# Fitting antibody loops to a helical phage protein

How do you bind helices whose hydrophobic side chains lie right beside charged ones? An antibody has to cover the former without burying the latter unpaired. That was the problem posed here to an Fv by the target, a phage protein from bacteria.

Target sequence: MSVESNTMIEELGDKGHWLRKFRKAKNLNTLQLMVSNAIDKYHKTPAIAAAIYLAECQREREMEQGRYLDR

Starting Fv: VH: EVQLVQSGAEVKKPGESLKISCKGSGYTFKNIAIGWVRQMPGKGLEWMGDISPDDSYTTYSEKFKVQVTISADKSISTAYLQWSSLKASDTAMYYCARKRRRITPFPPSHMHYWGQGTLVTVSS VL: DIVMTQTPLSLSVTPGQPASISCRSSQSLQFGGEIHANHWYLQKPGQSPQLLIYKASIRFSGVPDRFSGSGSGTDFTLKISRVEAEDVGVYYCSQGLTIPRTFGQGTKVEIK

A model of the two together, with the target as the first chain:
């Protein structure tokens, strides 16, 4: 595995990376589509899939509360 | 509109084979997991297993792993539940259900849309 | 296997009154500190199950807001703020954290 591949896994395995992308969703339907597309691409990489789901969870709470959350 | 349409009711004898079907429409079938759930007469719900049709990756409840085969043919948007030798105790309603996404190692896992059910009756 | 235990198993409710169903799991359903892999389904008489609530508290599309879910860890509750005739049926709690996925024994809700 190359150094660039390891760096990509570290970046994509970060909840914050995915949360910044998901904060672009304007409603839950758009969020569900974005998450599903990301999972379709990265489902075989456990660290990345976990980051995606954790970011989805935080973004769902943010939309429900109408504000961004620190965690 | 997402729809899951199951094959019709079956009346079988012990020892016979059976393959029931679940056809999905209104979405990209191959990309989203299908699960199977058993409901014995007058009883609750039992998860049997899931399949991701794209690569046929399958997860089974240990209880059902040797009793049934779960498969899919993504070219006709259809998932299957199959017995090689039915028993009277297999008498039940069988539901297919579409999950939210393909199978992943991470929770949560839940069933979004359900088929109408296939009643299987196994009697002498 | 994670055992899901519902109480009560049967509930008779006057129309317009609230109803509450409890569900306890034999293990924590917590994933990542914030996600609870508890889900709720309704099976109306003669119908297939339908999803009501997922992740303990998120209402599925099209589900009326009189349905709400709450809880964490091992204890979860489904509430109906005002029961209507169309709400009769068997309510199942479930967990989607581990294999096998498991369901509670069901709570039959009927109108008296």
């Amino acid at each position: 595995m190359s150094v660039e591949s390891n760096t990509m896994i570290e970046e994509l395995g970060d909840k914050g990376h995915w949360l910044r992308k998901f904060r672009k969703a304007k409603n839950l339907n758009t969020l569900q589509l974005m998450v599903s597309n990301a999972i379709d691409k990265y489902h075989k990489t456990p660290a990345i899939a976990a980051a995606i789901y954790l970011a989805e969870c935080q973004r769902e709470r943010e939309m429900e509360q109408g504000r961004y959350l620190d965690r | 509109e997402v729809q899951l349409v199951q094959s019709g009711a079956e009346v079988k004898k012990p020892g016979e084979s059976l393959k029931i079907s679940c056809k999905g429409s209104g979405y990209t079938f191959k990309n989203i997991a299908i699960g199977w759930v058993r409901q014995m007469p007058g009883k609750g719900l039992e998860w049997m297993g899931d399949i991701s049709p794209d690569d046929s990756y399958t997860t089974y409840s240990e209880k059902f792993k040797v009793q049934v085969t779960i498969s899919a043919d993504k070219s006709i948007s259809t998932a299957y539940l199959q017995w090689s030798s039915l028993k009277a105790s297999d008498t039940a309603m069988y539901y297919c259900a579409r999950k939210r996404r393909r199978i992943t190692p991470f929770p949560p896992s839940h069933m979004h849309y359900w088929g109408q059910g296939t009643l299987v009756t196994v009697s002498s | 296997d994670i055992v899901m235990t519902q109480t009560p198993l049967s509930l008779s409710v006057t129309p317009g009154q609230p109803a509450s169903i409890s569900c306890r799991s034999s293990q924590s359903l917590q994933f990542g500190g914030e996600i609870h892999a508890n889900h709720w389904y309704l099976q109306k008489p003669g119908q297939s199950p339908q999803l009501l609530i997922y992740k303990a508290s998120i209402r599925f599309s099209g589900v009326p807001d009189r349905f709400s879910g709450s809880g964490s860890g091992t204890d979860f509750t489904l509430k109906i703020s005002r029961v209507e005739a169309e709400d009769v049926g068997v309510y199942y709690c479930s967990q989607g954290l581990t294999i096998p996925r498991t369901f509670g024994q069901g709570t039959k809700v009927e109108i008296k």

All structures and changes in binding were computed, and none was checked by experiment. Numbering is sequential along each chain. Binder residues are marked VH or VL, and unmarked residues belong to the target.

## 1. VH 104 and VL 35

The first variant changed VH threonine 104 to valine in CDR-H3 and VL isoleucine 35 to valine in CDR-L1. The threonine had grazed Ile39 and His43, while the isoleucine lay against Tyr53, Leu54 and Cys57.

The pair was predicted to be neutral and was dropped. VH Val104 packed more closely and VL Val35 kept the same partners, suggesting that a smaller side chain sufficed there.

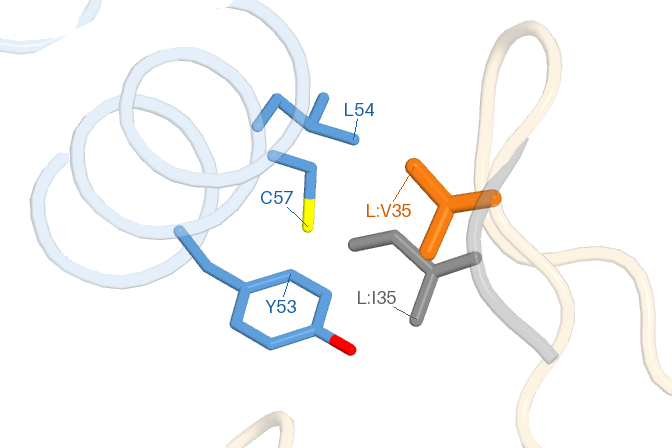
VL isoleucine 35 to valine, with the old side chain gray, the new one orange, and target Tyr53, Leu54 and Cys57 blue. The close-ups each come from a single predicted structure, whose polar contacts are dashed; a bond that most other predictions lack is treated as absent in the text.

## 2. VH 101, VH 103 and VL 35

Next came VH arginine 101 to serine, VH isoleucine 103 to tryptophan and VL isoleucine 35 to leucine. The CDR-H3 arginine had hydrogen-bonded to Gln32 and Ser36, packed along Val35 and Ile39, and paired with Glu56. VH Ile103 only brushed His43, and VL Ile35 covered the Tyr53 patch.

This variant ranked far lower, with no reliable binding geometry. Serine's inability to span the arginine's contacts was a plausible cause, though not an isolated one.

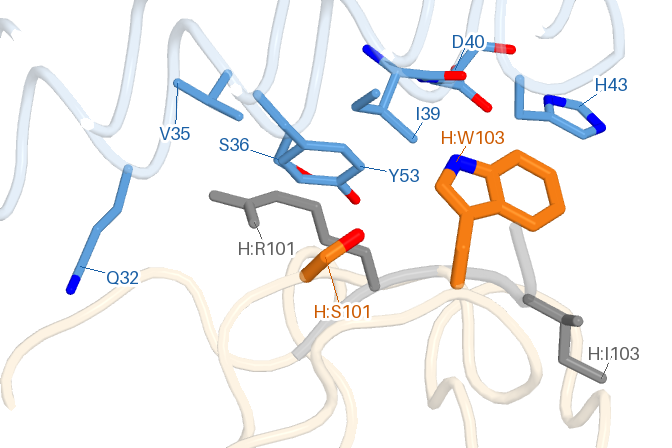
VH arginine 101 to serine and isoleucine 103 to tryptophan, near target Gln32, Ser36, Ile39 and His43.

## 3. VH 31, 106 and 107

This variant changed VH asparagine 31 to histidine, phenylalanine 106 to asparagine and proline 107 to leucine. The CDR-H1 asparagine had skimmed Asp40. In CDR-H3, the phenylalanine covered Pro46, Ala49 and Ala50, and the proline hardly reached Tyr53.

Predicted to be strongly beneficial, it became the working design. VH Asn106 hydrogen-bonded to the Pro46 backbone, VH Leu107 covered both alanines and Tyr53, and VH His31 stayed peripheral. The loop probably profited from adding a polar anchor while keeping the alanines covered.

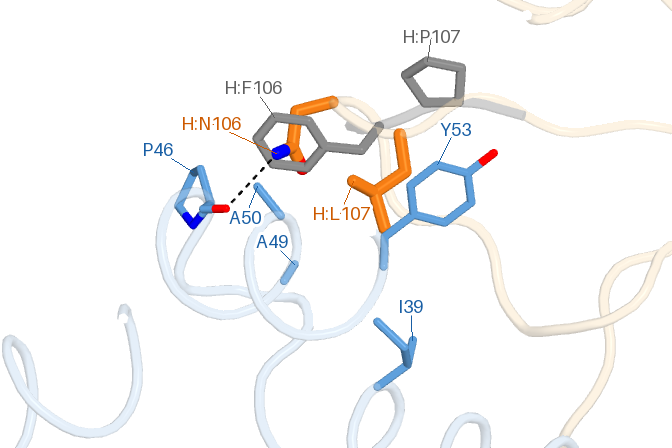
VH phenylalanine 106 to asparagine and proline 107 to leucine, beside target Pro46, Ala49, Ala50 and Tyr53.

## 4. VH 104 and VL 35

VH threonine 104 to valine returned, now with VL isoleucine 35 to methionine. The threonine had rested on His43, the isoleucine on Tyr53, Leu54 and Cys57.

The pair ranked higher and was carried forward. Yet VH Val104 made only glancing contacts and VL Met35 lacked the Leu54 contact, so packing did not explain the gain.

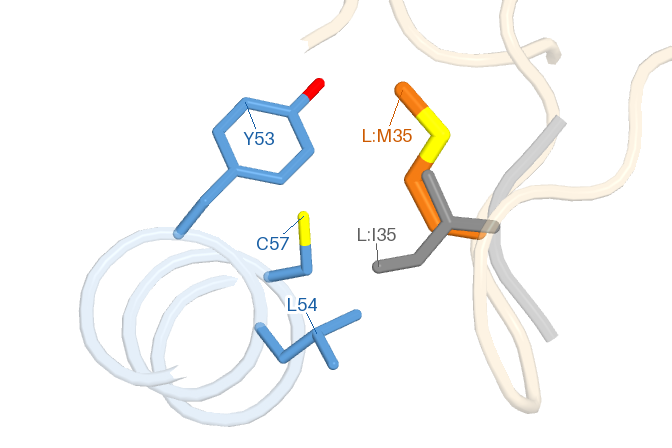
VL isoleucine 35 to methionine, beside target Tyr53, Leu54 and Cys57.

## 5. VH 101, 103 and 108

The substitutions were VH arginine 101 to tyrosine, isoleucine 103 to valine and proline 108 to glutamine. The arginine had linked Gln32, Ser36 and Glu56, the isoleucine had no lasting partner, and the proline lay against Tyr53.

Together they were computed to be highly unfavorable. VH Tyr101 replaced the Glu56 salt bridge with a hydrogen bond, and VH Gln108 hydrogen-bonded to Tyr53, but VH Asn106 lost Pro46. Lost charge and altered loop shape may both have mattered.

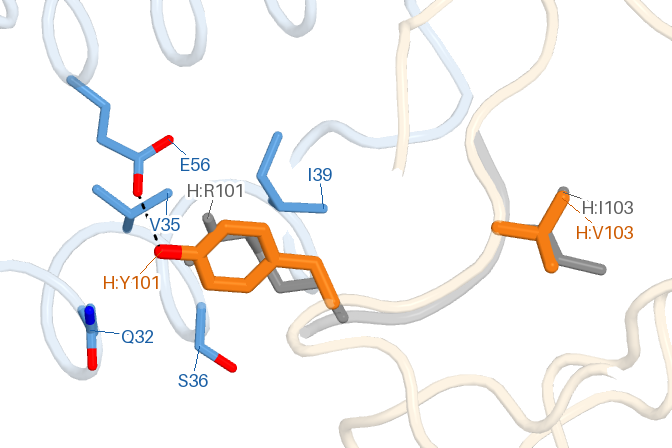
VH arginine 101 to tyrosine and isoleucine 103 to valine, near target Val35, Ser36 and Glu56.

## 6. VH 101 and 108

VH arginine 101 to tyrosine was then paired with VH proline 108 to arginine, again replacing partners of Glu56 and Tyr53.

This was expected to hurt badly. VH Tyr101 packed broadly, and salt bridges formed from VH Arg100 to Glu60 and VH Arg102 to Asp40. However, VH Asn106 again released Pro46, and VH Arg100 lost its hydrogen bond to Gln32. Ion pairs elsewhere apparently could not compensate.

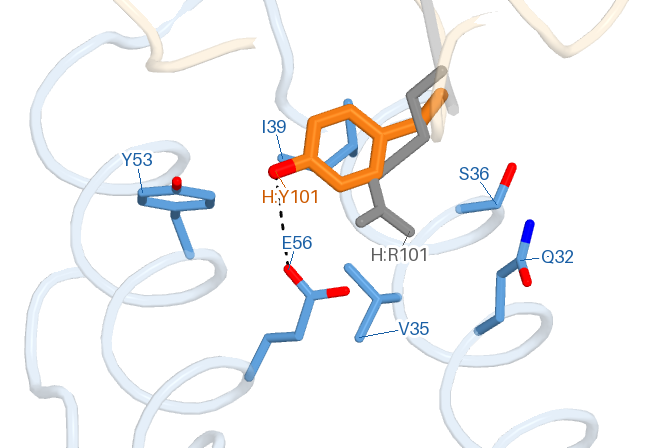
VH arginine 101 to tyrosine, among target Val35, Ser36, Ile39, Tyr53 and Glu56.

## 7. VH 107 and VL 54

VH leucine 107 to histidine accompanied a framework substitution, VL tyrosine 54 to phenylalanine. The leucine had covered Ala49, Ala50 and Tyr53, while the tyrosine brushed Leu28, Gln32 and Glu60.

The variant ranked lower. VH His107 kept the same neighbors, VL Phe54 only grazed Glu60, and VH Asn106 lost Pro46. A polar ring may have suited the alanine patch less well than leucine.

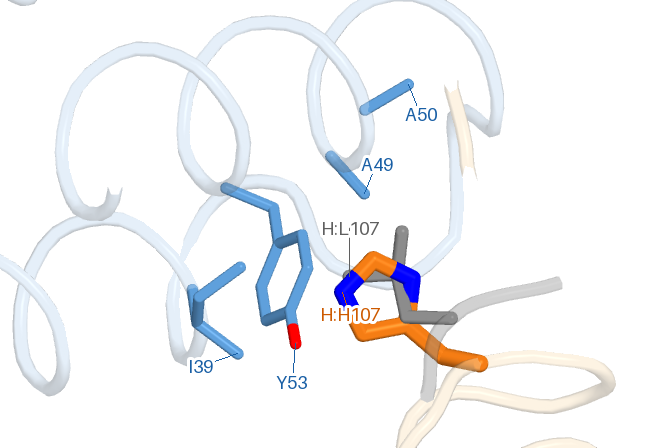
VH leucine 107 to histidine, against target Ala49, Ala50 and Tyr53.

## 8. VH 102 and 106

Changing VH arginine 102 to threonine and VH asparagine 106 to tryptophan replaced the residues hydrogen-bonded to His43 and the Pro46 backbone, respectively.

The result was predicted to be deleterious. VH Trp106 spread over His43, Lys44 and Pro46, while VH Thr102 scarcely reached Ile39. The added packing probably did not repay the lost hydrogen bonds.

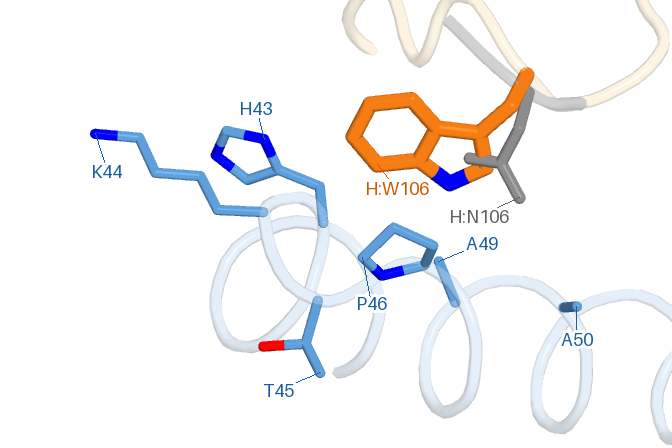
VH asparagine 106 to tryptophan, beside target His43, Lys44 and Pro46.

## 9. VH 100 and VL 55

Here VH arginine 100 to tyrosine joined VL lysine 55 to asparagine. The arginine had hydrogen-bonded to Gln32. The CDR-L2 lysine had paired with Glu56 and Glu60 and leaned on Tyr53 and Cys57.

The predicted effect was neutral, and the working design stayed. The Fv docked differently, with VH Tyr100 on Tyr53, Glu56 and Cys57, and VL Asn55 on Leu54. That packing may have offset the lost salt bridges.

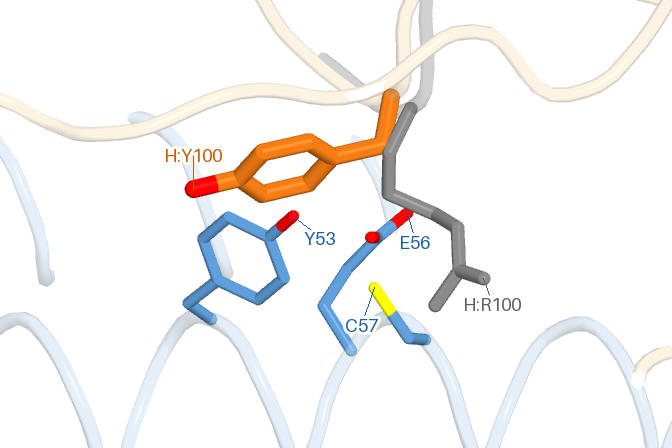
VH arginine 100 to tyrosine near target Tyr53, Glu56 and Cys57, with the old binder superposed on the new pose.

## 10. VH 100 and 108

VH arginine 100 to lysine and VH proline 108 to arginine altered residues that had touched Gln32 and Tyr53, respectively.

They were predicted to destabilize the complex severely, and no dependable pose emerged. Since lysine preserved the charge, losing proline's backbone constraint seemed the likelier cause.

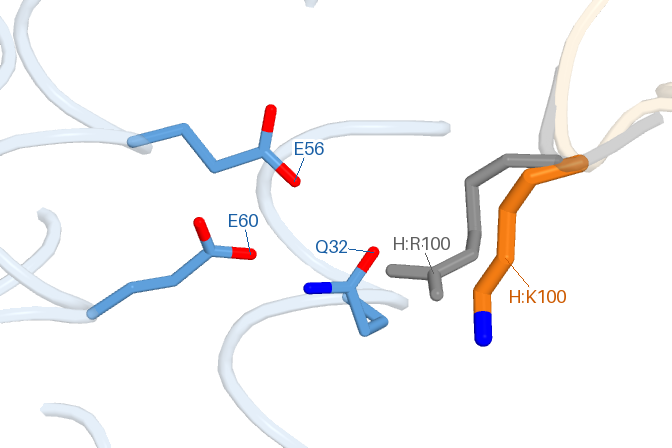
VH arginine 100 to lysine, near target Gln32, Glu56 and Glu60.

## 11. VH 108 and VL 58

VH proline 108 to leucine came with VL isoleucine 58 to glutamine. The proline had contacted Tyr53, and the CDR-L2 isoleucine Glu60.

This variant ranked far lower and could not be placed with confidence. Hydrophobicity alone perhaps could not replace proline's ring, although the glutamine may have contributed.

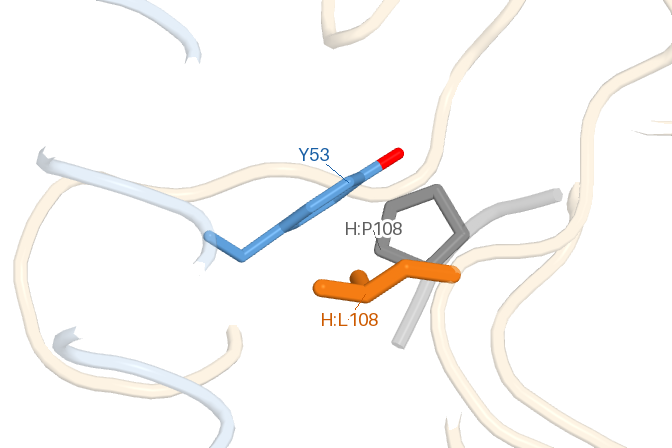
VH proline 108 to leucine, beside target Tyr53.

## 12. VH 102 and 108

The next pair was VH arginine 102 to lysine, at the His43 contact, and VH proline 108 to valine, at the Tyr53 contact.

It was computed to be very unfavorable, leaving the binding mode unresolved. Valine is close to proline in size, which again hinted at backbone shape rather than bulk.

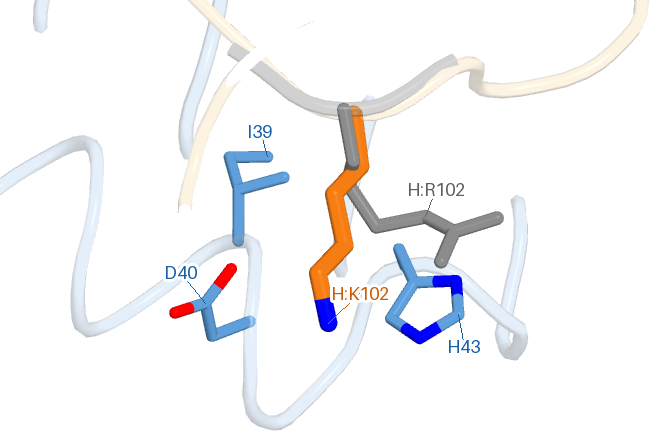
VH arginine 102 to lysine, near target Ile39, Asp40 and His43.

## 13. VH 106 and 107

VH asparagine 106 to glycine and VH leucine 107 to isoleucine changed the segment that held Pro46 and covered Ala49, Ala50 and Tyr53.

The variant ranked about level and was not kept. VH Gly106 had no steady partner, and VH Ile107 retained Ala50 and Tyr53. The contacts did not explain this tolerance, but the Pro46 hydrogen bond appeared dispensable.

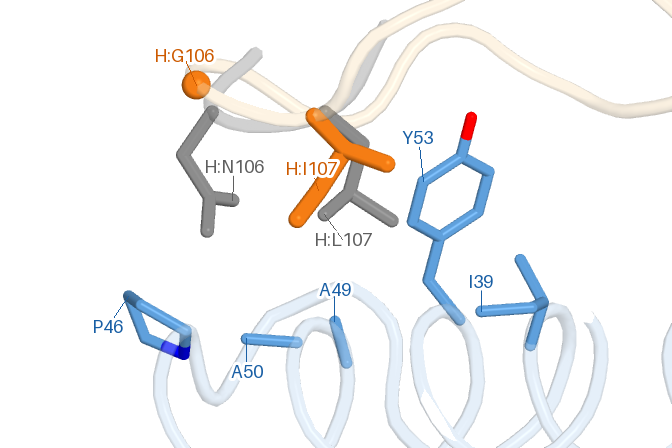
VH asparagine 106 to glycine and leucine 107 to isoleucine, near target Pro46, Ala50 and Tyr53.

## 14. VH 102 and VL 58

This variant combined VH arginine 102 to isoleucine with VL isoleucine 58 to leucine. The arginine had hydrogen-bonded to His43, and VL Ile58 had rested on Glu60.

It was expected neither to help nor to hurt, and was set aside. VH Ile102 lay against Ile39 and His43, while VL Leu58 reached Glu60 and Glu64. Extra packing may have balanced the missing hydrogen bond.

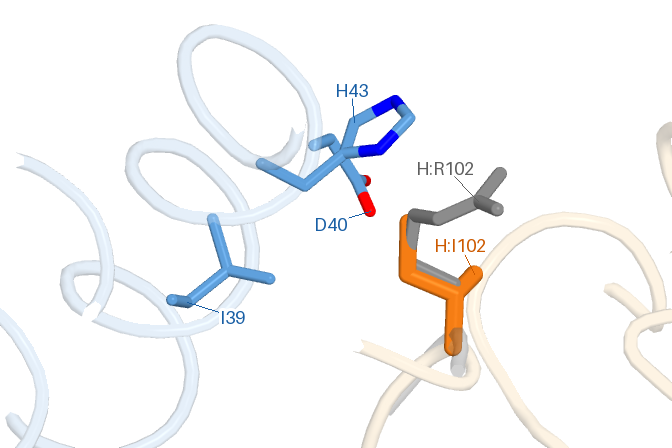
VH arginine 102 to isoleucine, beside target Ile39, Asp40 and His43.

## 15. VH 100, VH 107 and VL 55

The substitutions were VH arginine 100 to tyrosine, VH leucine 107 to tryptophan and VL lysine 55 to tryptophan. The old residues had engaged Gln32, the alanine patch, and Glu56 and Glu60, respectively.

The set was predicted to be strongly deleterious, with no trustworthy pose. The large rings may have crowded the interface while removing positive charge near the glutamates.

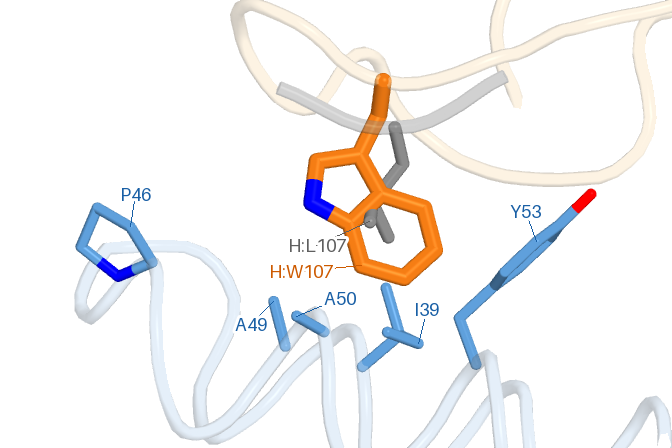
VH leucine 107 to tryptophan near target Ala49, Ala50 and Tyr53, with the variant superposed on the earlier design's pose.

## 16. VL 35 and 58

VL methionine 35 to valine was combined with VL isoleucine 58 to leucine. The methionine had touched Tyr53 and Cys57, and the isoleucine Glu60.

The pair was predicted to stabilize the complex and became the working design. VL Val35 kept both partners, and VL Leu58 added Glu64. A less flexible side chain and wider packing may have helped, but each residue had also appeared in a neutral variant, so neither earned sole credit.

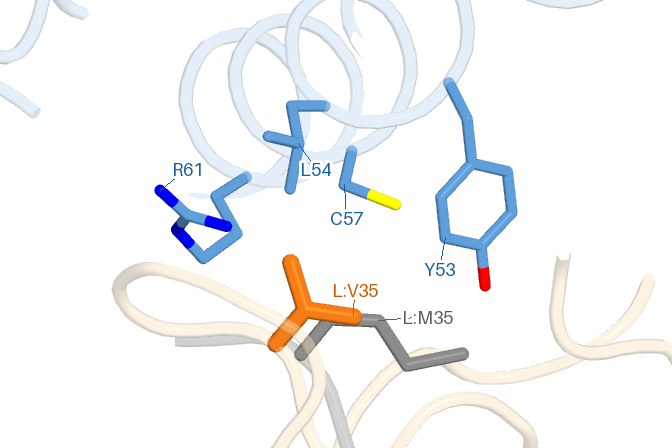
VL methionine 35 to valine, near target Tyr53, Leu54 and Cys57.

## 17. VH 52, 56 and 100

VH serine 52 to tyrosine and serine 56 to glycine, both in CDR-H2, accompanied VH arginine 100 to lysine. The serines had no stable target contacts, and the arginine rested on Gln32.

The outcome was computed to be neutral, so none was retained. VH Lys100 paired with Glu56 and Glu60, and VH Arg102 with Asp40, which VH Tyr52 grazed. Packing lost between VH Arg101 and Ser36, and between VL Val35 and Tyr53, may have cancelled those gains.

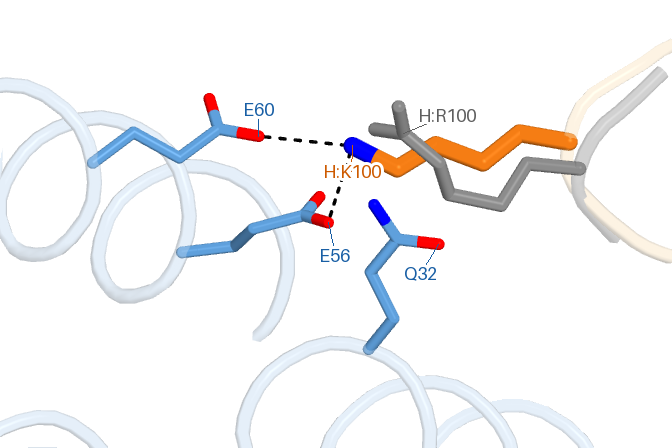
VH arginine 100 to lysine, beside target Gln32, Glu56 and Glu60.

## What this target wants from a binder

Variant 16 was the best overall, ranking far above the start with a confidently predicted interface. It carried VH His31, Val104, Asn106 and Leu107, plus VL Val35 and Leu58.

Final Fv: VH: EVQLVQSGAEVKKPGESLKISCKGSGYTFKHIAIGWVRQMPGKGLEWMGDISPDDSYTTYSEKFKVQVTISADKSISTAYLQWSSLKASDTAMYYCARKRRRIVPNLPSHMHYWGQGTLVTVSS VL: DIVMTQTPLSLSVTPGQPASISCRSSQSLQFGGEVHANHWYLQKPGQSPQLLIYKASLRFSGVPDRFSGSGSGTDFTLKISRVEAEDVGVYYCSQGLTIPRTFGQGTKVEIK

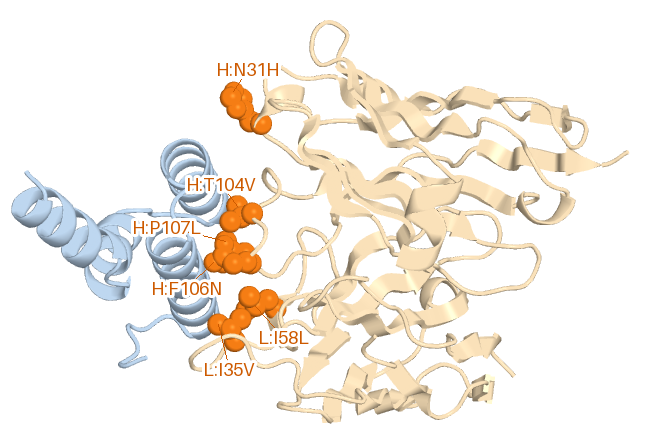
The final complex, with the target pale blue, the binder pale orange, and side chains that differ from the start as orange spheres.

The predictions favored long, positive side chains at VH 101 and VL 55, where arginine and lysine paired with Glu56 and the lysine also reached Glu60. Around Tyr53 they favored nonpolar cover from VH Leu107 and Pro108 and VL Phe31 and Val35, with VL Leu58 farther along the helix. Hydrogen bonds from VH His31 to Asp40, VH Arg102 to His43 and VH Asn106 to Pro46 rounded out the interface, though the latter two were replaceable in some combinations.

The predictions disfavored every variant that replaced VH Arg101 or VH Pro108, although neither was changed alone. Variants with histidine or tryptophan at VH 107, or tryptophan at VH 106, also ranked lower. Extra salt bridges did not ensure a gain, so the safer approach appeared to be preserving the shape of CDR-H3 and adjusting the aliphatic packing around it.